The target is an NHL repeat containing protein from Adineta steineri.

Target sequence: MFWPPNALNGTIIVGHISGINGNTSMDLDTPLGIALDEHNSWLYVADSNNHRIQRYTLTDTWPCNGTTVAGGNGSGPRSNQLSYPSYIKISNKTGTLYIADSGNNRIQRWDQGATEGVTIAGDLNGNLGSNDTMFNSPQGLAINHNETLMYVTDTNNNRIQRFQLI

Starting minibinder sequence: MLKPLGRFRLSGFNPEADPDEAAEFRSMSPEEQAENREFNQLWLEARQYYLDRGAKDVSGISLEAFEAFLHAAE

Modelled complex:
């Protein structure tokens, strides 16, 4: 594991402006997971209470406006919605986002430029469960280096589930 | 939809020592049991990896630490 050498330590680059006037491109509400695409200088933030994933370009002028790249269409289980997303992983091969859509008890995949996601694990309609294909409030993701396996922290079932990714 | 390849219960690694985990494990198919044994062994290897590097307490390594172990093993 390696943190990128151009990470911005001690510099506030997101979420520091006026905050509460809705979910503007510069505001965050309960940001949880982050992910860095070092190749493109993109920072992704799970803007949980705004039910969206924001992307920031780290080479932009300050302050930075974010771009909504997933969700942002209200809280719910539709393919273009998220509910309290908590974690993001980026494929190093394709730039695809894998999102722990915690409030919908599912893992969503969002290809770059997509306007809706695909449920790849968990329930299409956001229902919780404890069998081997369902989750209860999944809050974390890990992917092995070859991107052949995905691990999901199935938080409220007190377990980690493993899936074949490819 | 992704194919499930096992699950690991965070309350403990040892189904032989925990009656509730033993009961759950016995309810699995032989294939599920084998996948879960392999997955549990992988977590033990992750704990050993961090012990070898000076960690004092590995009873609750995080998913992020587990992921780092996976990447280092490649």
């Amino acid at each position: 594991m390696f943190w990128p050498p151009n990470a911005l330590n001690g510099t506030i680059i997101v979420g520091h402006i006026s905050g509460i006037n809705g979910n503007t491109s510069m505001d965050l509400d309960t940001p949880l997971g982050i992910a860095l695409d070092e190749h493109n200088s993109w920072l992704y933030v799970a803007d949980s209470n705004n039910h969206r994933i924001q992307r920031y370009t780290l080479t932009d002028t300050w302050p930075c406006n974010g771009t909504t790249v997933a969700g942002g269409n209200g809280s719910g289980p539709r393919s273009n919605q998220l509910s309290y997303p908590s974690y993001i992983k980026i494929s190093n091969k394709t730039g695809t986002l894998y999102i722990a859509d915690s409030g919908n008890n599912r893992i969503q995949r969002w290809d770059q430029g997509a306007t809706e996601g695909v449920t790849i694990a968990g329930d299409l309609n956001g229902n919780l469960g404890s069998n081997d294909t369902m989750f209860n409030s999944p809050q974390g993701l890990a992917i092995n280096h070859n991107e052949t396996l995905m691990y999901v922290t199935d938080t409220n079932n007190n377990r980690i589930q493993r899936f074949q990714l490819i | 939809m992704l194919k499930p390849l096992g699950r690991f219960r965070l309350s403990g690694f040892n189904p032989e020592a925990d009656p509730d985990e033993a009961a759950e494990f016995r309810s699995m198919s032989p294939e599920e049991q084998a996948e879960n044994r392999e997955f549990n062994q992988l977590w033990l290897e992750a704990r050993q990896y961090y012990l070898d590097r000076g960690a004092k307490d590995v009873s609750g390594i995080s998913l992020e630490a587990f992921e780092a172990f996976l990447h280092a093993a490649e």

Every structure and binding outcome here is a computed prediction, not a measurement.

What does L63I do to the starting design? In the binder's third helix, Leu63 rests against the target's Gly140, Leu141 and Ala142.

Result: Predicted affinity increases, and this candidate becomes the incumbent, the design on which further mutations are made. Ile63 keeps the contacts with Leu141 and Ala142. Its branching may fit this surface better, though no added contact explains the gain.

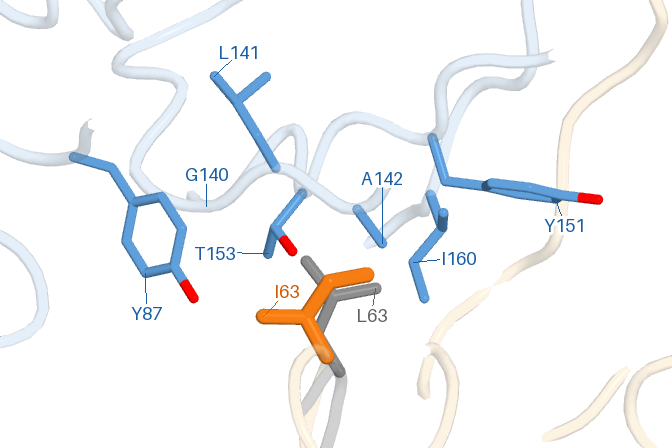
L63I beside target Gly140, Leu141 and Ala142, with the old side chain gray, the new one orange and target residues blue. Throughout, dashed lines are the polar contacts of just the one model drawn; the discussion ignores those that don't recur across predictions.

How does E32M+F39I fare? In the binder's second helix, Glu32 lies near the like-charged target Asp132, and Phe39 packs against target Tyr151, Ile160 and Arg162.

Result: The pair is predicted to stabilize the complex and is carried forward. Met32 only grazes Asp132, Ile39 retains just the Arg162 contact, and binder Glu35 gains a salt bridge to Arg162. Relief of charge repulsion may outweigh the lost packing, but neither mutation is tested alone.

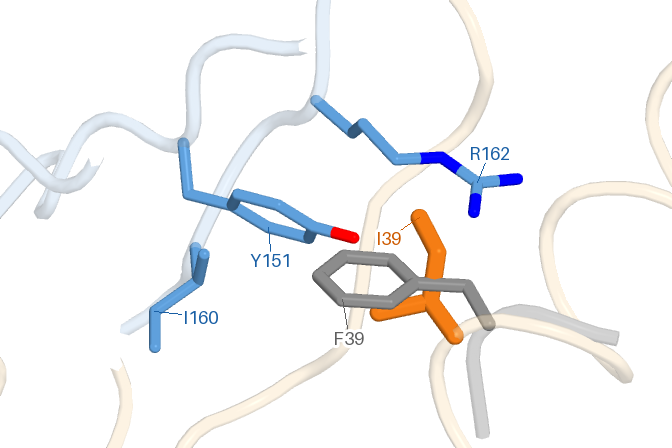
F39I with target Tyr151, Ile160 and Arg162.

What follows from F8V+E35N+L51A? On the binder's first strand, Phe8 meets target Ile160 through packing and a backbone hydrogen bond. In its second helix, Glu35 pairs with target Arg162, while Leu51 has no lasting target contact.

Result: Predicted binding is stronger, and all three mutations stay. Val8 keeps the backbone bond without the packing, Asn35 scarcely reaches Arg162, and binder Pro4 picks up target Thr133. The mutated positions mostly lose contacts, so the source of the gain is unclear.

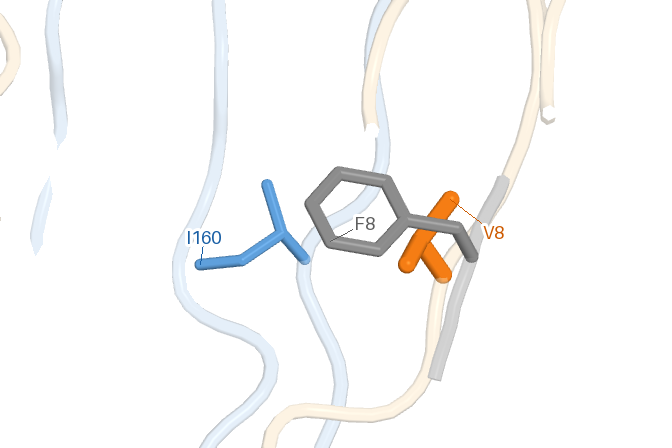
F8V next to target Ile160.

Does I39L make a difference? The binder's Ile39 touches the target only at Arg162.

Result: This mutation is expected to enhance affinity and joins the incumbent. Leu39 reaches target Tyr151 and Ile160 as well as Arg162. Binder Leu42 now meets Tyr151 and binder Phe66 meets Ile160, although binder Leu10, Leu70 and Glu74 give up some contact. Leucine branches farther from the backbone than isoleucine, which probably suits both the helix and this hydrophobic patch.

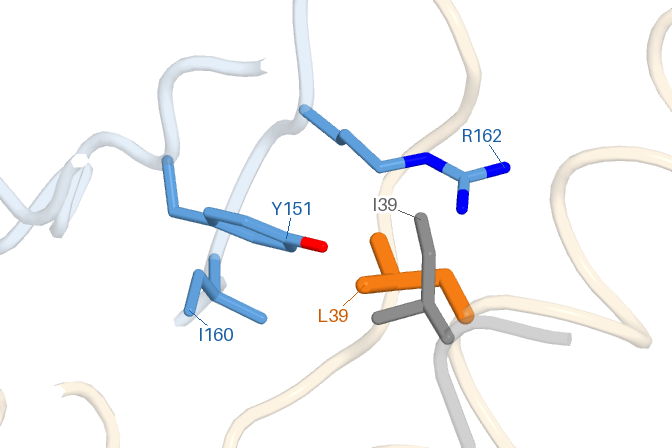
I39L among target Tyr151, Ile160 and Arg162.

What happens with N36T+E64D? Binder Asn36, in the second helix, makes no persistent target contact, while Glu64, in the third, packs against and hydrogen-bonds to target Tyr87.

Result: Predicted affinity is about the same, so the incumbent stands. Thr36 stays off the target. Asp64 keeps the hydrogen bond and trades the packing for a salt bridge to target Lys89, changes that may offset each other.

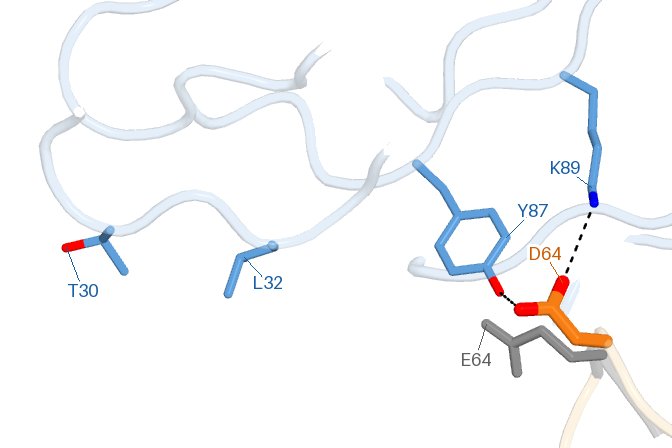
E64D near target Tyr87 and Lys89.

How does the complex respond to R9P+N36T+L44N+H71D? The binder's strand residue Arg9 brushes target Asn158 and Arg159, and its second-helix residues Asn36 and Leu44 have no steady target partner. Its His71, in the third helix, hydrogen-bonds to the backbone of target Ile143 and lies against Asn144 and His145.

Result: Predicted affinity increases, making this candidate the incumbent. Pro9 makes the same glancing contacts, and Thr36, Asn44 and Asp71 have no lasting hold on the target. Binder Leu10 and Met32 gain packing on target Ile160 and Asp132, respectively, but they also do so in N36T+E64D without benefit. The contacts therefore leave the gain unexplained, and no single mutation can be credited.

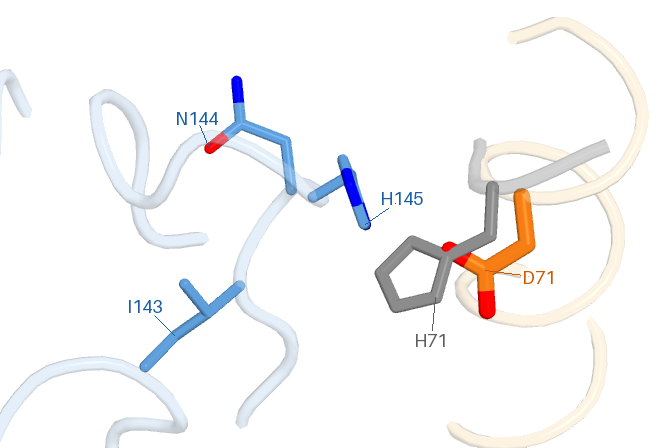
H71D with target Ile143, Asn144 and His145.

What is the effect of V8W? The binder's Val8 shares a backbone hydrogen bond with target Ile160.

Result: Predicted binding is far weaker, and valine stays. Trp8 preserves the backbone bond, while binder Leu39 loses target Gln161 and binder Leu2 gains target Met150. These small shifts hardly explain so large a drop. The bulky indole may disturb how the strand sits against the rest of the binder.

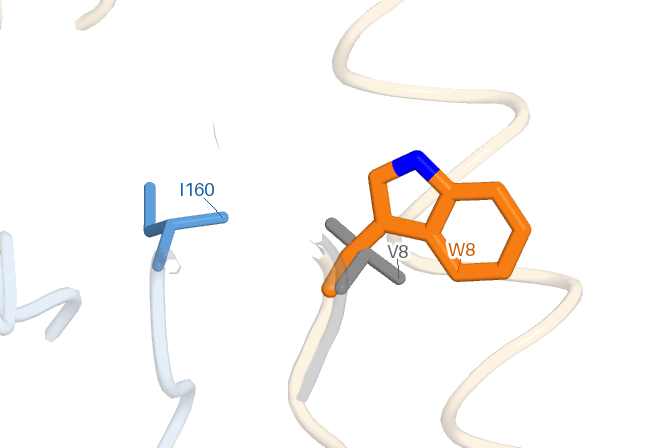
V8W beside target Ile160.

Does K3S change anything? Lys3, in the binder's N-terminal loop, forms a backbone hydrogen bond with target Gln164.

Result: Predicted binding is essentially unchanged, and the mutation is not adopted. Ser3 makes the same bond, which suggests that the lysine side chain contributes little.

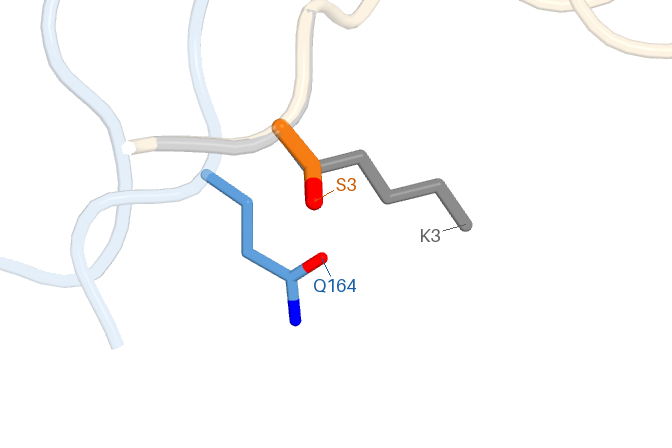
K3S next to target Gln164.

What comes of L2W+K3W+L10Y+W43M? Binder Leu2 bonds to the backbone of target Ile120 and nestles among Ile120, Phe163 and Leu165, while binder Lys3 pairs with target Gln164. The binder's loop residue Leu10 bonds to the backbone of target Asn158 and contacts Thr153, Asn158, Arg159 and Ile160. Its second-helix Trp43 also leans on Ile160.

Result: The combination is predicted to destabilize the complex greatly and is discarded. The binder shifts, with Trp2 spreading over more of the target but losing its backbone bond, and Trp3 adding target Ile166. Tyr10 packs only against Ile160, which Met43 hardly reaches, and binder Met1 loses most of its packing. The larger rings may push the binder out of place, though the blame cannot be divided.

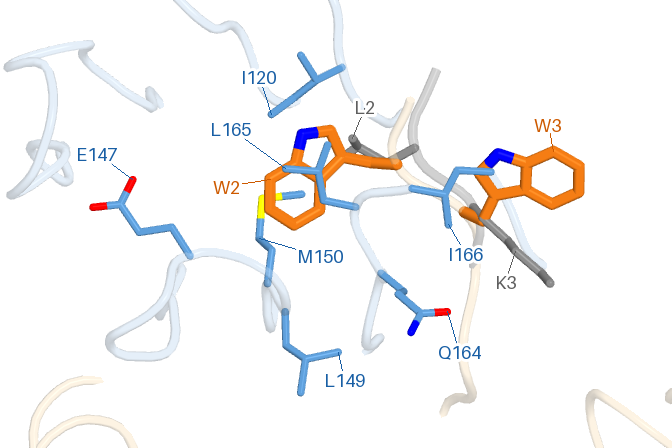
L2W+K3W with target residues including Ile120, Met150, Gln164, Leu165 and Ile166.

How does the reversion I63L compare with the incumbent? Binder Ile63 now sits against target Tyr87, Gly140, Leu141 and Ala142.

Result: Predicted affinity decreases, so isoleucine remains. Leu63 leaves Tyr87 and extends to target Tyr151, Val152 and Thr153, while binder Leu39, Leu42 and Phe66 lose packing on target Gln161, Tyr151 and Ile160, respectively. Leucine seems to widen its own reach at its neighbors' expense, consistent with the earlier preference for isoleucine.

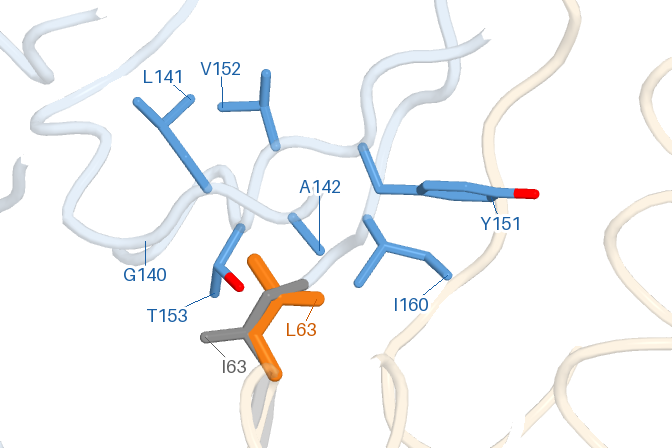
I63L among target Gly140 to Ala142, Tyr151 to Thr153, and Ile160.

What does M1F+E38D+L39K+E64P do? Binder Met1 covers target Thr119, Ile120, Ala121 and Leu124, and binder Glu38 forms a salt bridge with target Arg162. The binder's Leu39 contacts target Tyr151, Gln161 and Arg162, and its Glu64 engages target Tyr87.

Result: This candidate is expected to reduce affinity sharply and is dropped. It cannot be placed reliably on the target, so its contacts are unknown. A lysine near the positive Arg162 and a proline within a helix are both plausible causes.

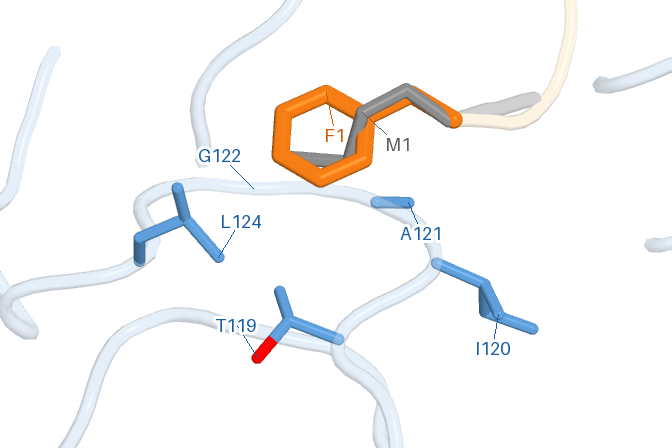
M1F with target Thr119 to Gly122 and Leu124.

How does L39Y fare? Binder Leu39 lies against target Tyr151, Gln161 and Arg162.

Result: Predicted binding is weaker, and the incumbent keeps leucine. Tyr39 holds those contacts and adds packing on target Ile160 and a hydrogen bond to its backbone. However, binder Leu10 loses its backbone bond to target Asn158 and its packing on Asn158 and Arg159. The larger ring may pry this neighboring loop away.

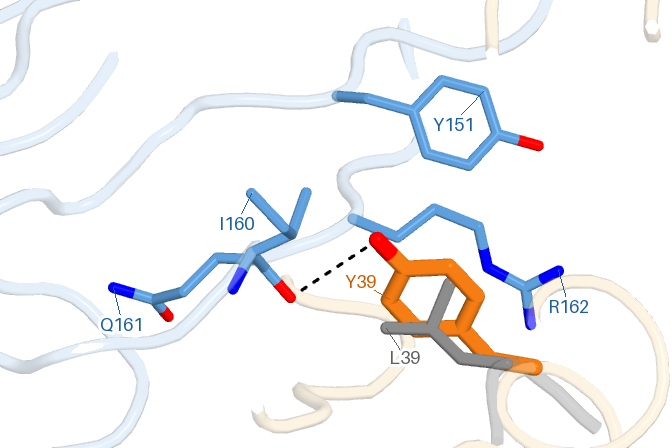
L39Y beside target Tyr151, Ile160, Gln161 and Arg162.

What happens with L2F+M32F+N35Y? Binder Leu2 touches target Ile120, Phe163 and Leu165, binder Met32 rests on target Asp132, and the backbone of binder Asn35 hydrogen-bonds to target Arg162.

Result: Predicted affinity decreases steeply, leaving the incumbent in place. No dependable bound arrangement emerges. The added aromatic rings may crowd the interface, but their separate effects are unknown.

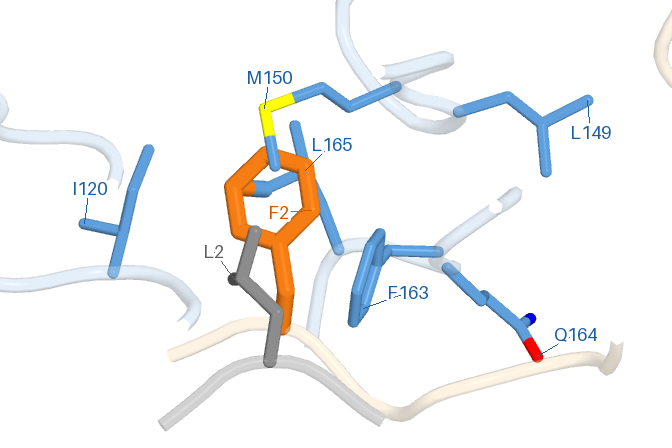
L2F with target residues including Ile120, Phe163 and Leu165.

What follows from R7V+P9W? On the binder's strand, Arg7 forms a salt bridge with target Asp132 and also lies against the like-charged target Arg159. Binder Pro9 skims target Asn158 and Arg159.

Result: The pair is predicted to destabilize the complex and is set aside. Val7 touches only Arg159, and Trp9 adds no firm contact. Binder Glu24 gains a salt bridge to Arg159, but binder Leu39, Leu42 and Phe66 all lose packing. Losing the Asp132 salt bridge may contribute, as may replacing the rigid proline.

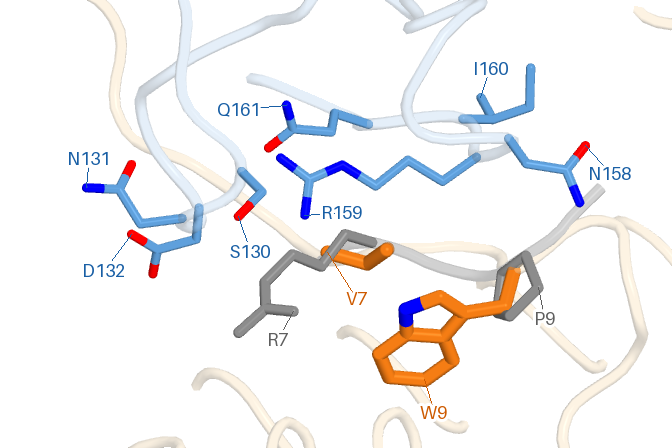
R7V+P9W near target Asp132, Asn158 and Arg159.

How does M32Y+F66Y+E74K affect the complex? Binder Met32 touches target Asp132, third-helix Phe66 sits on target Tyr151 and Ile160, and the binder's terminal Glu74 meets target His145.

Result: These mutations are expected to reduce affinity, and none is kept. Tyr32 still touches Asp132 and Lys74 adds a hydrogen bond to His145, but Tyr66 loses Ile160. Binder Arg7 and Leu39 also shed some packing. A hydroxyl may be unwelcome at the hydrophobic patch, though F66Y is not tested alone.

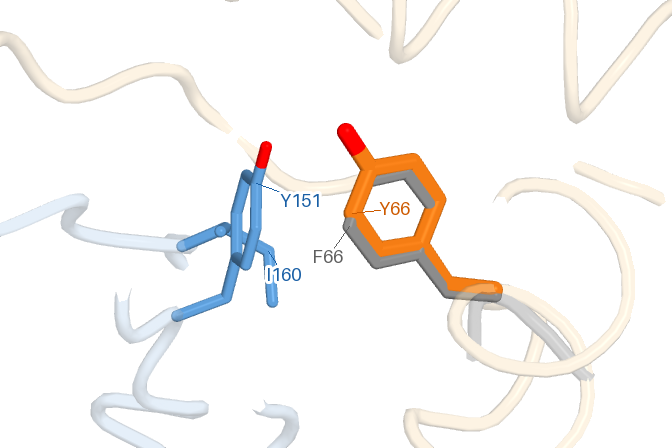
F66Y with target Tyr151 and Ile160.

What is the effect of L39P? From within the binder's second helix, Leu39 reaches target Tyr151, Gln161 and Arg162.

Result: Predicted binding is much weaker, so leucine stays. Pro39 contacts only Arg162, binder Leu42 and Phe66 lose target Tyr151 and Ile160, respectively, and binder Arg7 no longer packs against target Asp132. Proline is short and lacks the amide hydrogen used in helical bonding, so it probably both leaves a gap and distorts the helix.

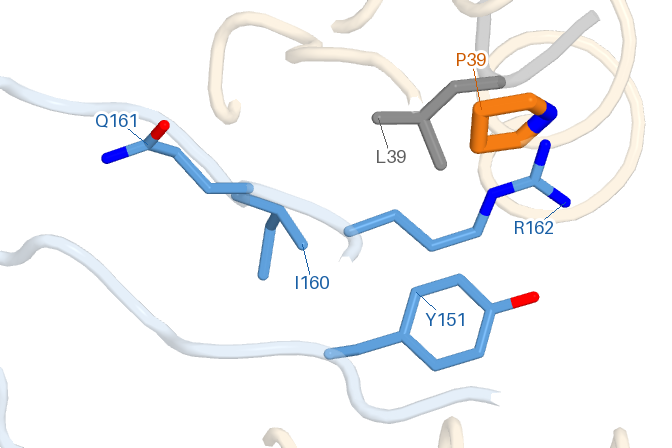
L39P among target Tyr151, Ile160, Gln161 and Arg162.

Does G6S make a difference? Gly6, on the binder's strand, pairs backbone to backbone with target Arg162.

Result: Predicted affinity decreases, and glycine is retained. Ser6 keeps the pairing, but binder Leu5 loses a hydrogen bond to Arg162, and binder Pro4 and Arg7 stop packing against target Asp132. Even a small side chain appears to disturb the close fit here.

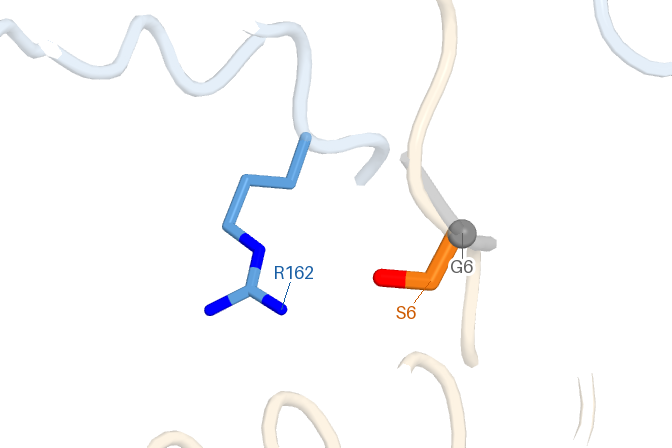
G6S next to target Arg162.

What does G6Y do? Binder Gly6 has no side chain and holds target Arg162 through the backbone alone.

Result: Tyrosine is predicted to destabilize the complex, and the incumbent stands. Tyr6 keeps the backbone bond and touches target Asp132, yet binder Pro4, Leu5 and Arg7 suffer the same losses as with serine. That such different side chains do similar damage suggests a need for glycine's small size or backbone freedom.

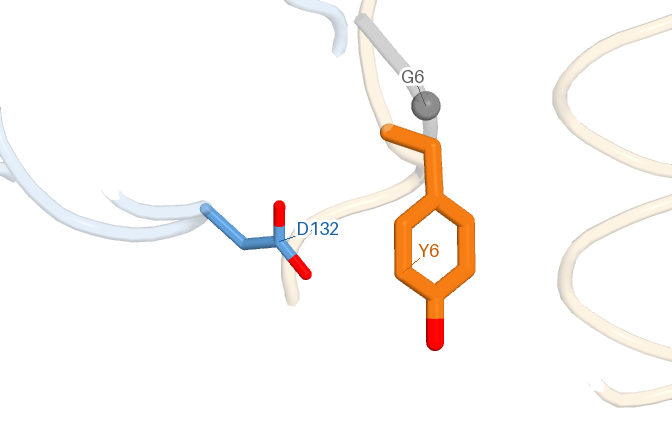
G6Y beside target Asp132.

How does P4S fare? Pro4, in the binder's N-terminal loop, rests on target Asp132, Thr133 and Phe163.

Result: Predicted affinity holds roughly level, and proline stays. Ser4 loses Thr133, keeps the other contacts and hydrogen-bonds to the backbone of Asp132, in what may be an even exchange.

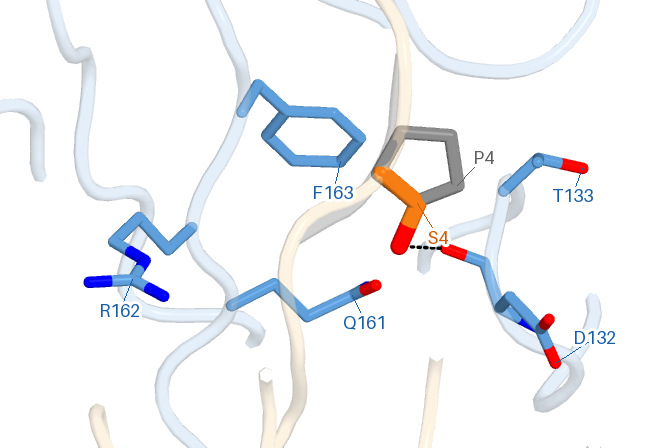
P4S with target Asp132, Thr133 and Phe163.

The best design overall carries F8V+R9P+E32M+N36T+E35N+F39L+L44N+L51A+L63I+H71D. Its interface is modeled with confidence, and its predicted binding is far stronger than that of the starting design.

Final sequence: MLKPLGRVPLSGFNPEADPDEAAEFRSMSPEMQANTRELNQLWNEARQYYADRGAKDVSGISIEAFEAFLDAAE

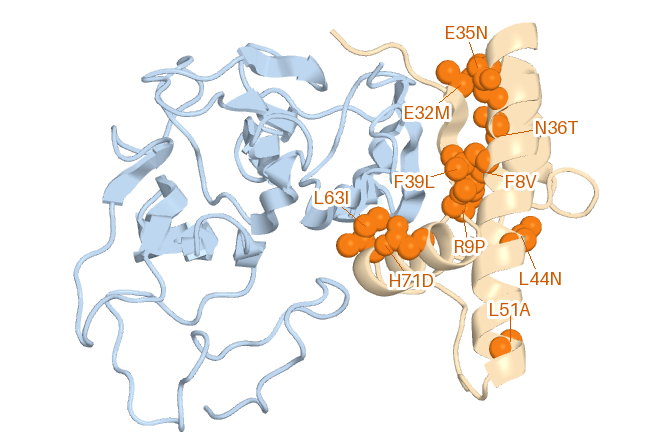
The whole final complex, with the target pale blue, the binder pale orange and side chains that differ from the start as orange spheres.

For this target, the predictions favor a binder whose N-terminal segment runs along the target strand from Asn158 to Gln164, making backbone hydrogen bonds through binder positions 3, 5, 6, 8 and 10. Glycine is preferred at 6 and valine is much preferred to tryptophan at 8, whereas 3 and 4 tolerate serine. Binder Met1, Leu2 and Leu10 supply hydrophobic packing at either end, though none is varied alone.

On the binder's helices, the predictions favor closely fitting hydrophobic side chains: leucine at 39 against target Tyr151 and Arg162, isoleucine at 63 against target Leu141 and Ala142, and binder Leu42, Trp43 and Phe66 around target Tyr151 and Ile160. The favored design also matches charges, pairing binder Arg7, Glu38 and Glu67 with target Asp132, Arg162 and Lys89, respectively, and placing a neutral residue at 32 beside Asp132. The predictions argue against proline or tyrosine at 39, against adding several large rings at once, and against new contacts that cost neighboring residues their packing or backbone bonds.